Side-chain changes in a minibinder for HypA

The starting design is a helical minibinder of 67 residues that has no well-defined position on its target, the hydrogenase maturation factor HypA from Coprothermobacter.

Starting design: GREAKLALIRRLIGIFSPKTQKRLRQIVNKQRRRHPGSDRILRAIIAFLIDFGRDRNPEGLARVLAQ

Target: MHEYYVAKHTIYQVKKELGEVHPSLVKKVGLEIGKMSGIIPEALEMYLGLIAPEEGLTNASFVITLAPVLFRCNDCNTLFEPSRELFWCPNCNSSNVTFVSGNELKIQYIDVQNESKEV

In silico complex, binder last:
Amino acid sequence: MHEYYVAKHTIYQVKKELGEVHPSLVKKVGLEIGKMSGIIPEALEMYLGLIAPEEGLTNASFVITLAPVLFRCNDCNTLFEPSRELFWCPNCNSSNVTFVSGNELKIQYIDVQNESKEV
Amino acid sequence: GREAKLALIRRLIGIFSPKTQKRLRQIVNKQRRRHPGSDRILRAIIAFLIDFGRDRNPEGLARVLAQ
Repeated sequence: MHEYYVAKHTIYQVKKELGEVHPSLVKKVGLEIGKMSGIIPEALEMYLGLIAPEEGLTNASFVITLAPVLFRCNDCNTLFEPSRELFWCPNCNSSNVTFVSGNELKIQYIDVQNESKEV
Repeated sequence: GREAKLALIRRLIGIFSPKTQKRLRQIVNKQRRRHPGSDRILRAIIAFLIDFGRDRNPEGLARVLAQ
């Protein structure tokens, strides 16, 4: 049920960003999810497909992309994406590193249909 | 196998109302087109349908899984 509540929250945030724009005018929503978020992209996409039409986003499609995991070395300030096997700085080999990003969901964009242009 | 998973997906979809079934077929078919031949995607679809079915029709879900 994790992706269900993530989908509900995402749709709420989309509608909040729309203000007075009618939700039926939304064509595409770009989402970025961090690789460490624990969110399964395909499950989120399926729940968005179920919930979004019920919330007025009747014409919307969702595009989900993955964000890299980023760390910073506290000793040399190098910003890096750790490898599968290595969680230390690639520049100075320090193990003194701090997580920066890669555990969040972000709305990247909301594309809205132009009402003055028809098929 | 693959055919068994596809049969289970159809039976799981069947526990929902006709309107929901139509929507679920669209959603499932979209995922299958985007990931052709993927066994992982079939397992993800099954997990999704079980999770959603547990919420919406737990008795219907139980009947399908008992078979």

Every structure and every effect on binding described here is computed, not measured. Each variant is made from the baseline, the best design so far, and ranked against it. Residues belong to the binder unless marked as the target's.

1. Problem: Q31 sits in helix 2, with no contacts that can be assigned in the starting design. What happens when Q31R gives it a longer, positively charged side chain? Solution: The variant ranks lower, and Q31 stays. The binder's position is still uncertain, so contacts cannot explain the drop.

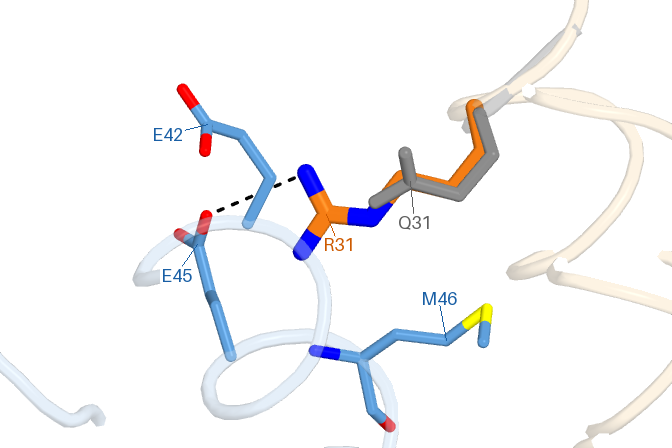
Q31R near target E42, E45 and M46, with the old binder overlaid on the new pose, the old side chain in gray, the new one in orange and target residues in blue. Only one of the repeated predictions is pictured each time, with dashes for its possible hydrogen bonds; the description keeps to bonds found in a majority of the models.

2. Problem: R34, further along helix 2, also has no reliable partner. How does R34P fare? Solution: It ranks below the baseline, and the binder remains unsettled. Proline lacks the backbone amide hydrogen that a helix relies on, so it may disturb helix 2.

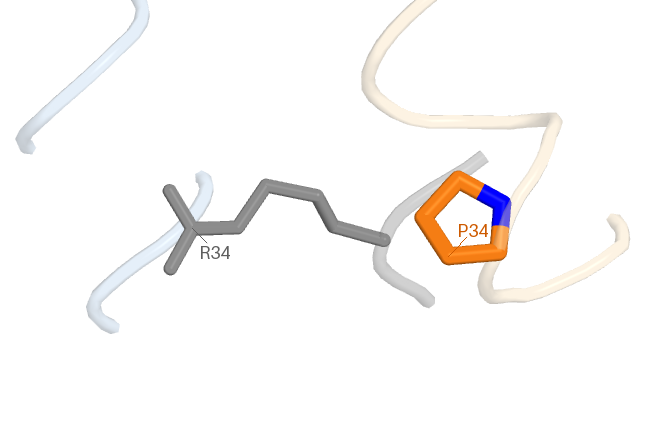
R34P, with the old binder overlaid on the new pose and no target residue close enough to draw.

3. Problem: R40Q removes a positive charge from helix 3, where the contacts are likewise unknown. Does a neutral amide serve better? Solution: The ranking falls, and the starting design remains the baseline. With neither design reliably placed, the cause is unclear.

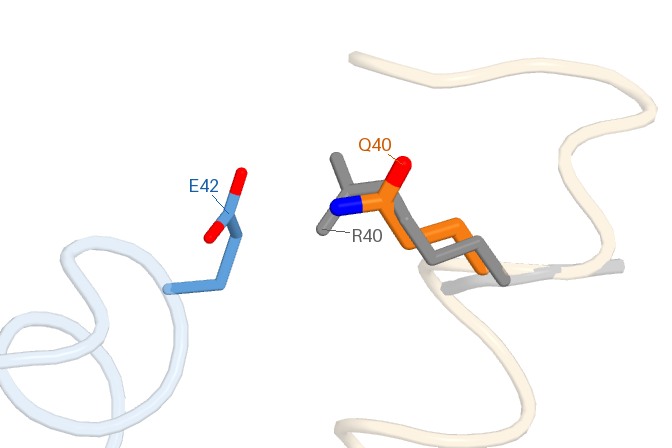
R40Q beside target E42.

4. Problem: A44 is a small residue in helix 3 with no assignable contacts. What does the branched hydrocarbon of A44I do? Solution: This variant ranks far higher and becomes the baseline. The binder now takes a definite position, with I44 resting against target I40, E42 and A43. The larger side chain probably fills space that alanine leaves empty, anchoring the helix by burying nonpolar surface.

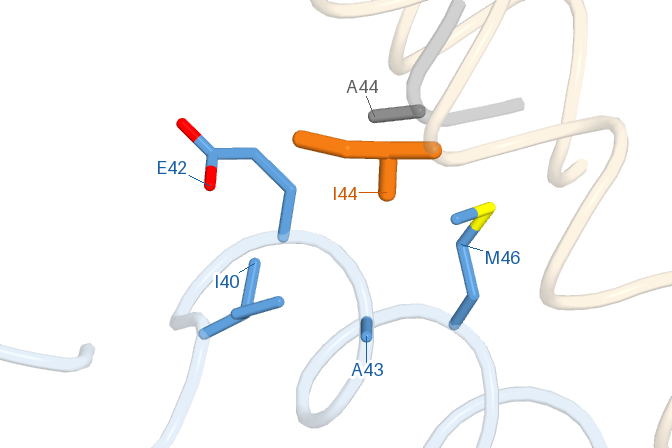
A44I among target I40, E42, A43 and M46.

5. Problem: R23 in helix 2 grazes target L50. In helix 3, I44 meets target I40, E42 and A43, and I45 lies against target M46. What comes of combining R23F, I44M and I45L? Solution: The combination ranks far lower and is dropped. The binder loses its defined position. All three new side chains are hydrophobic, which suggests that greasiness alone is not enough, but no single change can be blamed.

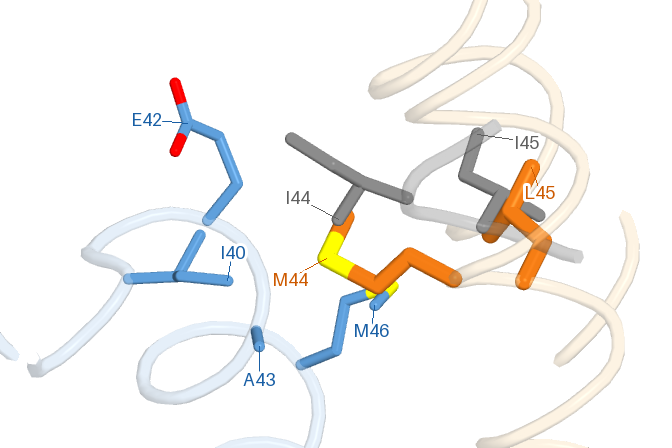
I44M and I45L with target I40, E42, A43 and M46.

6. Problem: F48 in helix 3 spans target M46, Y47 and L50. Can leucine do that job in F48L? Solution: The variant ranks far below the baseline, so F48 stays. Leucine still meets target M46 and Y47 but misses target L50. In this baseline, the ring's longer reach across the hydrophobic patch appears to matter.

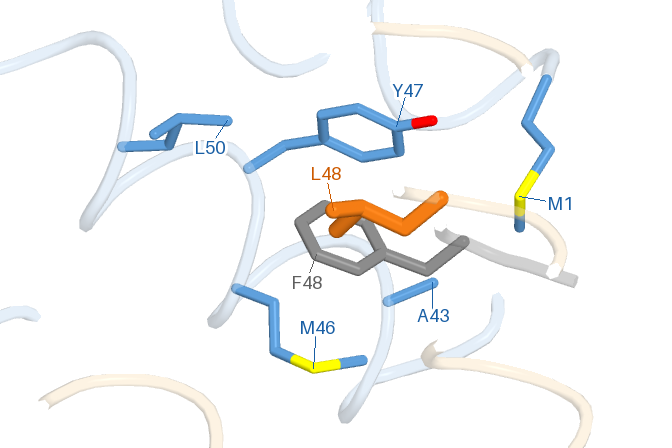
F48L with target M1, A43, M46, Y47 and L50.

7. Problem: R56 in helix 3 makes no consistent contact with the target. Does trimming it with R56A matter? Solution: It does: the variant ranks far lower and is set aside. The binder can no longer be placed reliably. The baseline's contacts do not explain this, though attraction between the arginine and nearby target E54 is one possibility.

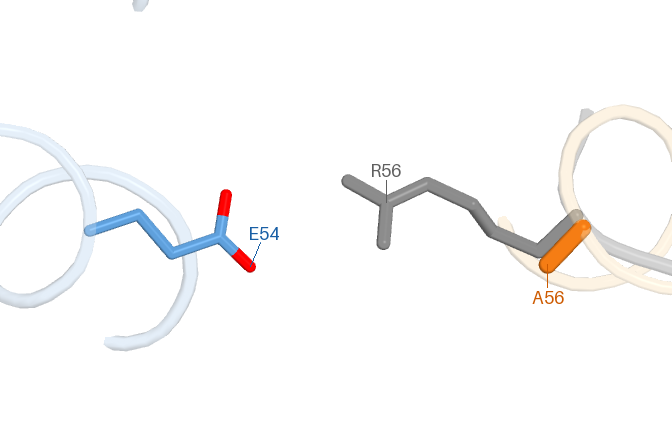
R56A near target E54, with the variant overlaid on the earlier design's pose.

8. Problem: D55 in helix 3 only brushes target Y4. What follows when D55R lengthens the side chain and reverses its charge? Solution: The variant ranks higher and is the new baseline. R55 lies against target Y4 and forms a hydrogen bond with target Y5. Arginine plausibly suits these tyrosines because it is long enough to pack along a ring and has hydrogen bond donors at its tip.

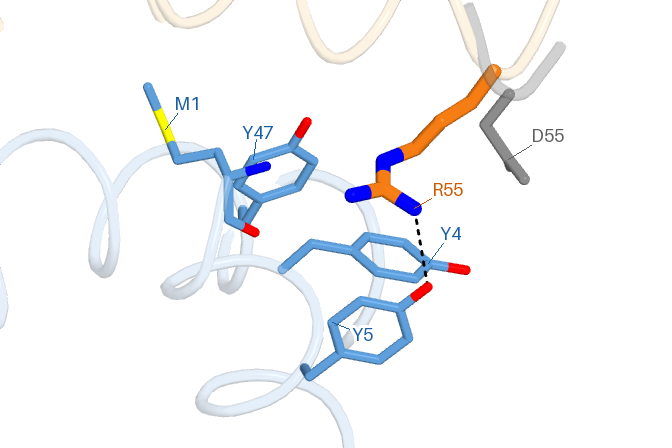
D55R with target M1, Y4, Y5 and Y47.

9. Problem: F52 in helix 3 contacts target Y47 and L50, with a backbone hydrogen bond to that tyrosine. R10 in helix 1 and R63 in helix 4 have no regular target partner. How do R10D, F52L and R63K fare together? Solution: They rank higher, and all three carry forward. L52 touches only target L50, while D10 and K63 stay out of steady contact. Elsewhere, A47 gains target M1, I44 loses target E42, and F48 loses target L50. The smaller residue at 52 may let helix 3 settle differently, but this variant cannot separate the three changes.

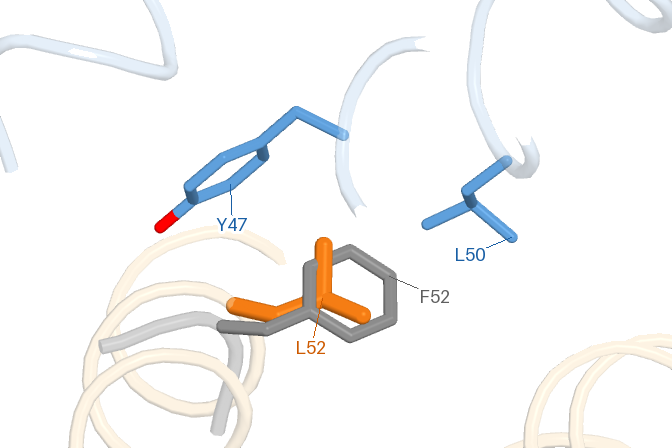
F52L beside target Y47 and L50.

10. Problem: L24 in helix 2 rests on target L50. In helix 3, I45 meets target M46, and F48 meets target M46 and Y47. What is the effect of L24I, I45M and F48Y? Solution: The result ranks far lower, and none of the changes is kept. The binder has no dependable position. Altered branching or the added hydroxyl could spoil a close hydrophobic fit, though the individual effects are unknown.

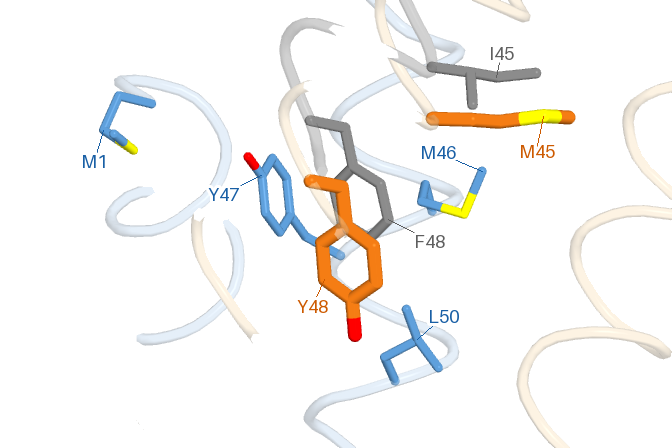
F48Y and I45M with target M1, M46, Y47 and L50.

11. Problem: R40 in helix 3 now forms a salt bridge with target E42. What happens when R40A cuts it back to a methyl group? Solution: The ranking is about the same, and the baseline keeps R40. A40 has no lasting target contact, but H35 in the loop gains a hydrogen bond to target E42. That bond may compensate, or the salt bridge may contribute little in this baseline.

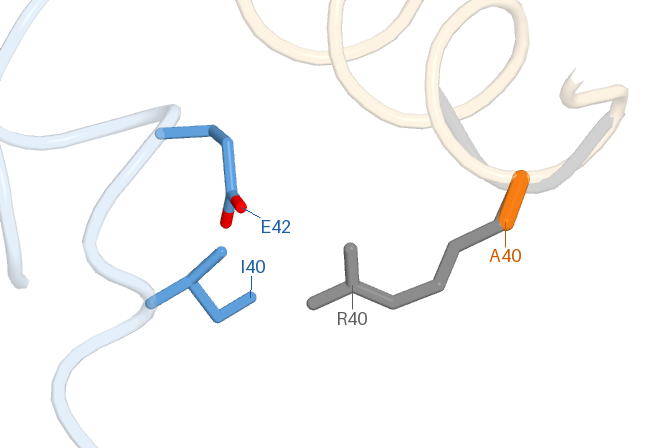
R40A near target I40 and E42.

12. Problem: F48 in helix 3 now touches just target M46 and Y47. How does F48L fare in this setting? Solution: It ranks about level with the baseline, which retains F48. L48 keeps both contacts, and L52 picks up target Y47. Unlike in variant 6, the ring has no contact with target L50 to lose, which may be why the same change is tolerated here.

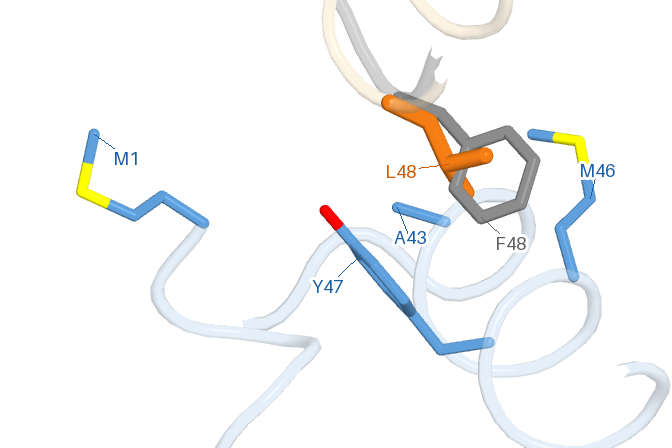
F48L with target M1, A43, M46 and Y47.

13. Problem: E3 and D10 in helix 1 and K63 in helix 4 all lack steady target contacts. Where do E3R, D10R and K63R leave the design? Solution: The rank hardly moves, and the baseline stands. None of the arginines engages the target consistently. Two of these changes undo parts of variant 9, pointing to F52L as the likely source of that gain, although E3R keeps the comparison from being clean.

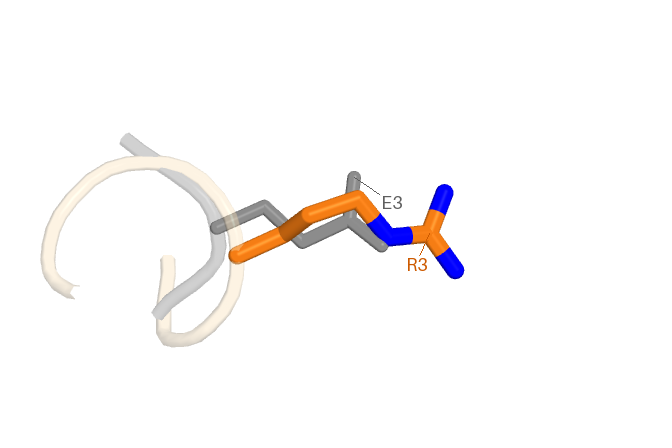
E3R, with no target residue near enough to be shown.

14. Problem: L24 in helix 2 presses against target L50. What does L24Q, similar in size but polar, do there? Solution: The variant ranks far lower, so L24 remains. Q24 only skims target L50, and although F48 gains that residue, I44 loses target I40. An amide is probably a poor partner for the target's leucine, and the disturbance seems to spread to helix 3.

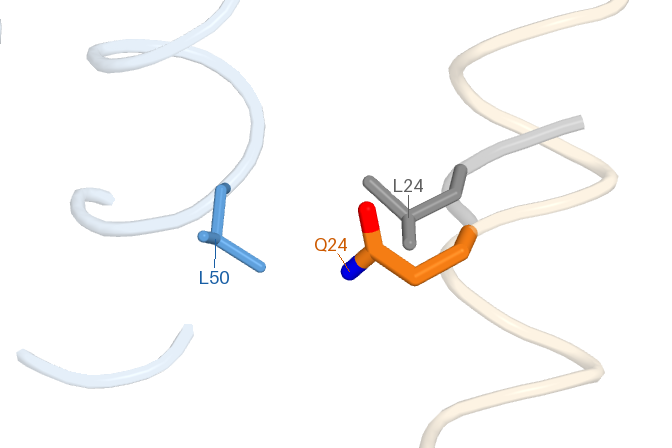
L24Q beside target L50.

15. Problem: I41 in helix 3 lies against target E42. Does moving its branch point with I41L make a difference? Solution: The two designs rank about equally, and I41 is retained. Leucine makes the same contact, suggesting that this spot accepts either shape.

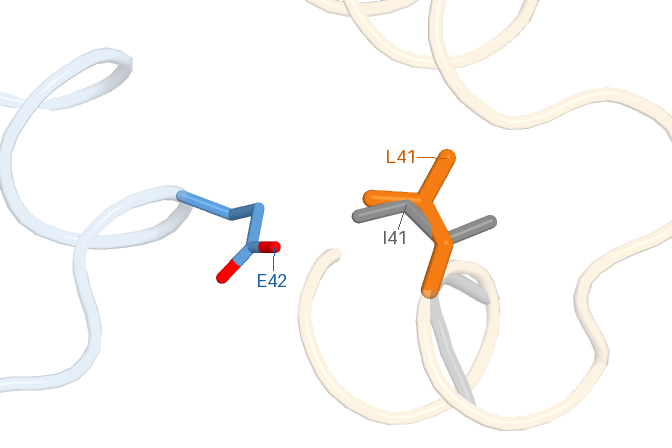
I41L beside target E42.

16. Problem: I27 in helix 2 covers target M46, G49 and L50. In helix 3, F48 meets target M46 and Y47, while D51 rests on target M1 and forms hydrogen bonds with that residue's backbone and with target Y47. What do I27V, F48I and D51F do together? Solution: They rank far below the baseline and are discarded. V27 misses target L50, and F51 touches target M1, Y4 and Y47 without either hydrogen bond. I48 adds target M1 and A43, and L52 adds target Y4 and Y47, but Q31 loses target E42 and I44 loses target I40. The new packing apparently fails to repay the lost interactions, though the cost cannot be assigned to one change.

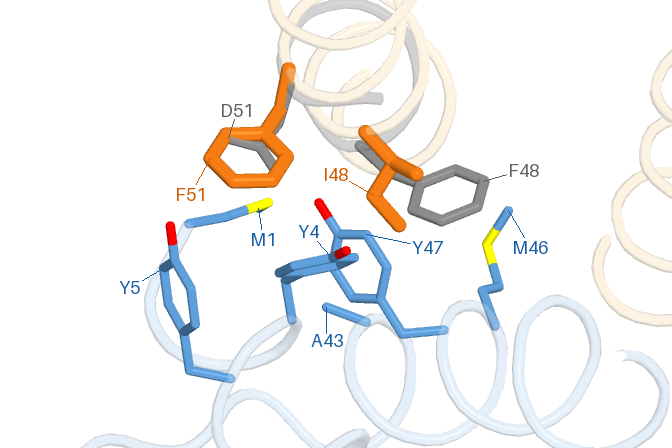
D51F and F48I with target M1, Y4, Y5, A43, M46 and Y47.

17. Problem: R34 in helix 2 forms a salt bridge with target E45. How does R34K compare? Solution: The ranking is essentially unchanged, and R34 stays. Lysine forms the same bridge, so either positive group appears to serve.

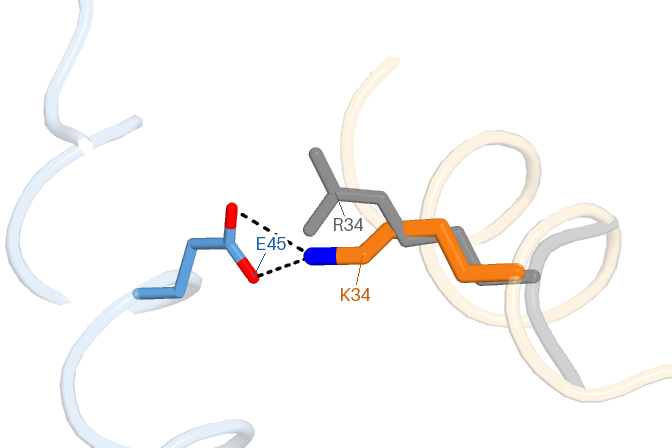
R34K beside target E45.

18. Problem: What if R34Q instead removes the charge that pairs this helix 2 position with target E45? Solution: This variant also ranks alongside the baseline, which stays as it is. Q34 makes only glancing contact with target E45, so the bridge seems dispensable. That fits the idea that proline's cost in variant 2 comes from the backbone.

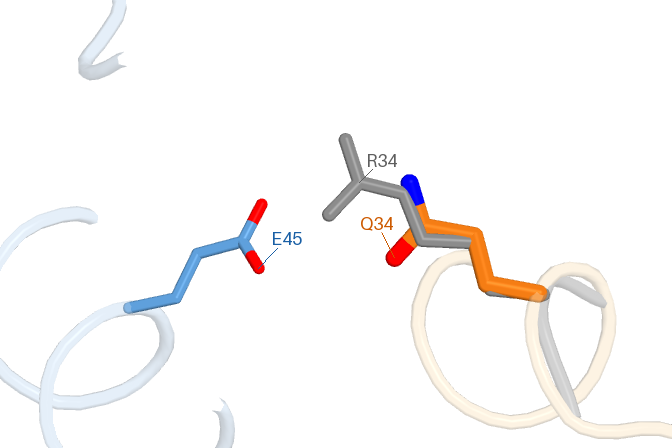
R34Q beside target E45.

The best design overall is variant 9, which carries R10D, A44I, F52L, D55R and R63K. It ranks far higher than the starting design, and its interface is predicted with confidence.

Final design: GREAKLALIDRLIGIFSPKTQKRLRQIVNKQRRRHPGSDRILRIIIAFLIDLGRRRNPEGLAKVLAQ

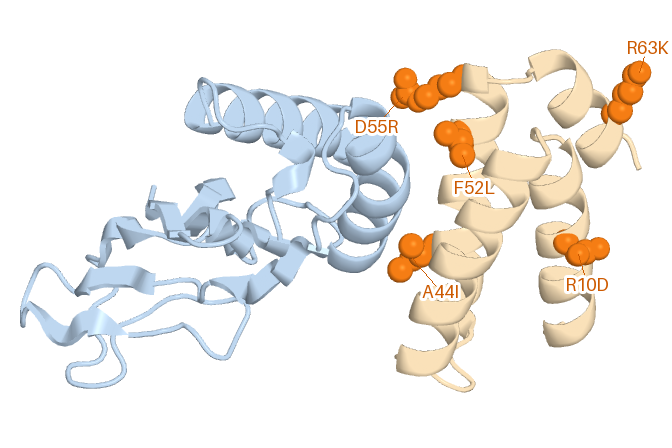
The whole final complex, with the target in pale blue, the binder in pale orange and the side chains that differ from the start as orange spheres.

The predictions favor a binder that lays helices 2 and 3 over the hydrophobic patch formed by target I40, A43, M46, Y47 and L50. The clearest preferences are isoleucine over alanine at 44, against target I40 and A43, and leucine over glutamine at 24, against target L50. I27, I45, F48 and L52 complete this core, though the evidence at 27, 45 and 52 comes only from combined changes. Phenylalanine is the safer choice at 48, where leucine matches it only in the later baseline.

Around the core, the predictions favor arginine at 55 against target Y4 and Y5, and arginine at 56, which pairs with target E54 in the final design. D51, with its hydrogen bonds to target M1 and Y47, is probably worth keeping, as is Q31, which bonds to target E45. Other positions facing target E42 and E45 are more forgiving: 41 accepts leucine, and the final design can spare the salt bridge from either 34 or 40. For predicted binding, the things to avoid are proline within helix 2, a polar residue at 24, alanine at 44 or 56, and reshaping several core side chains at once.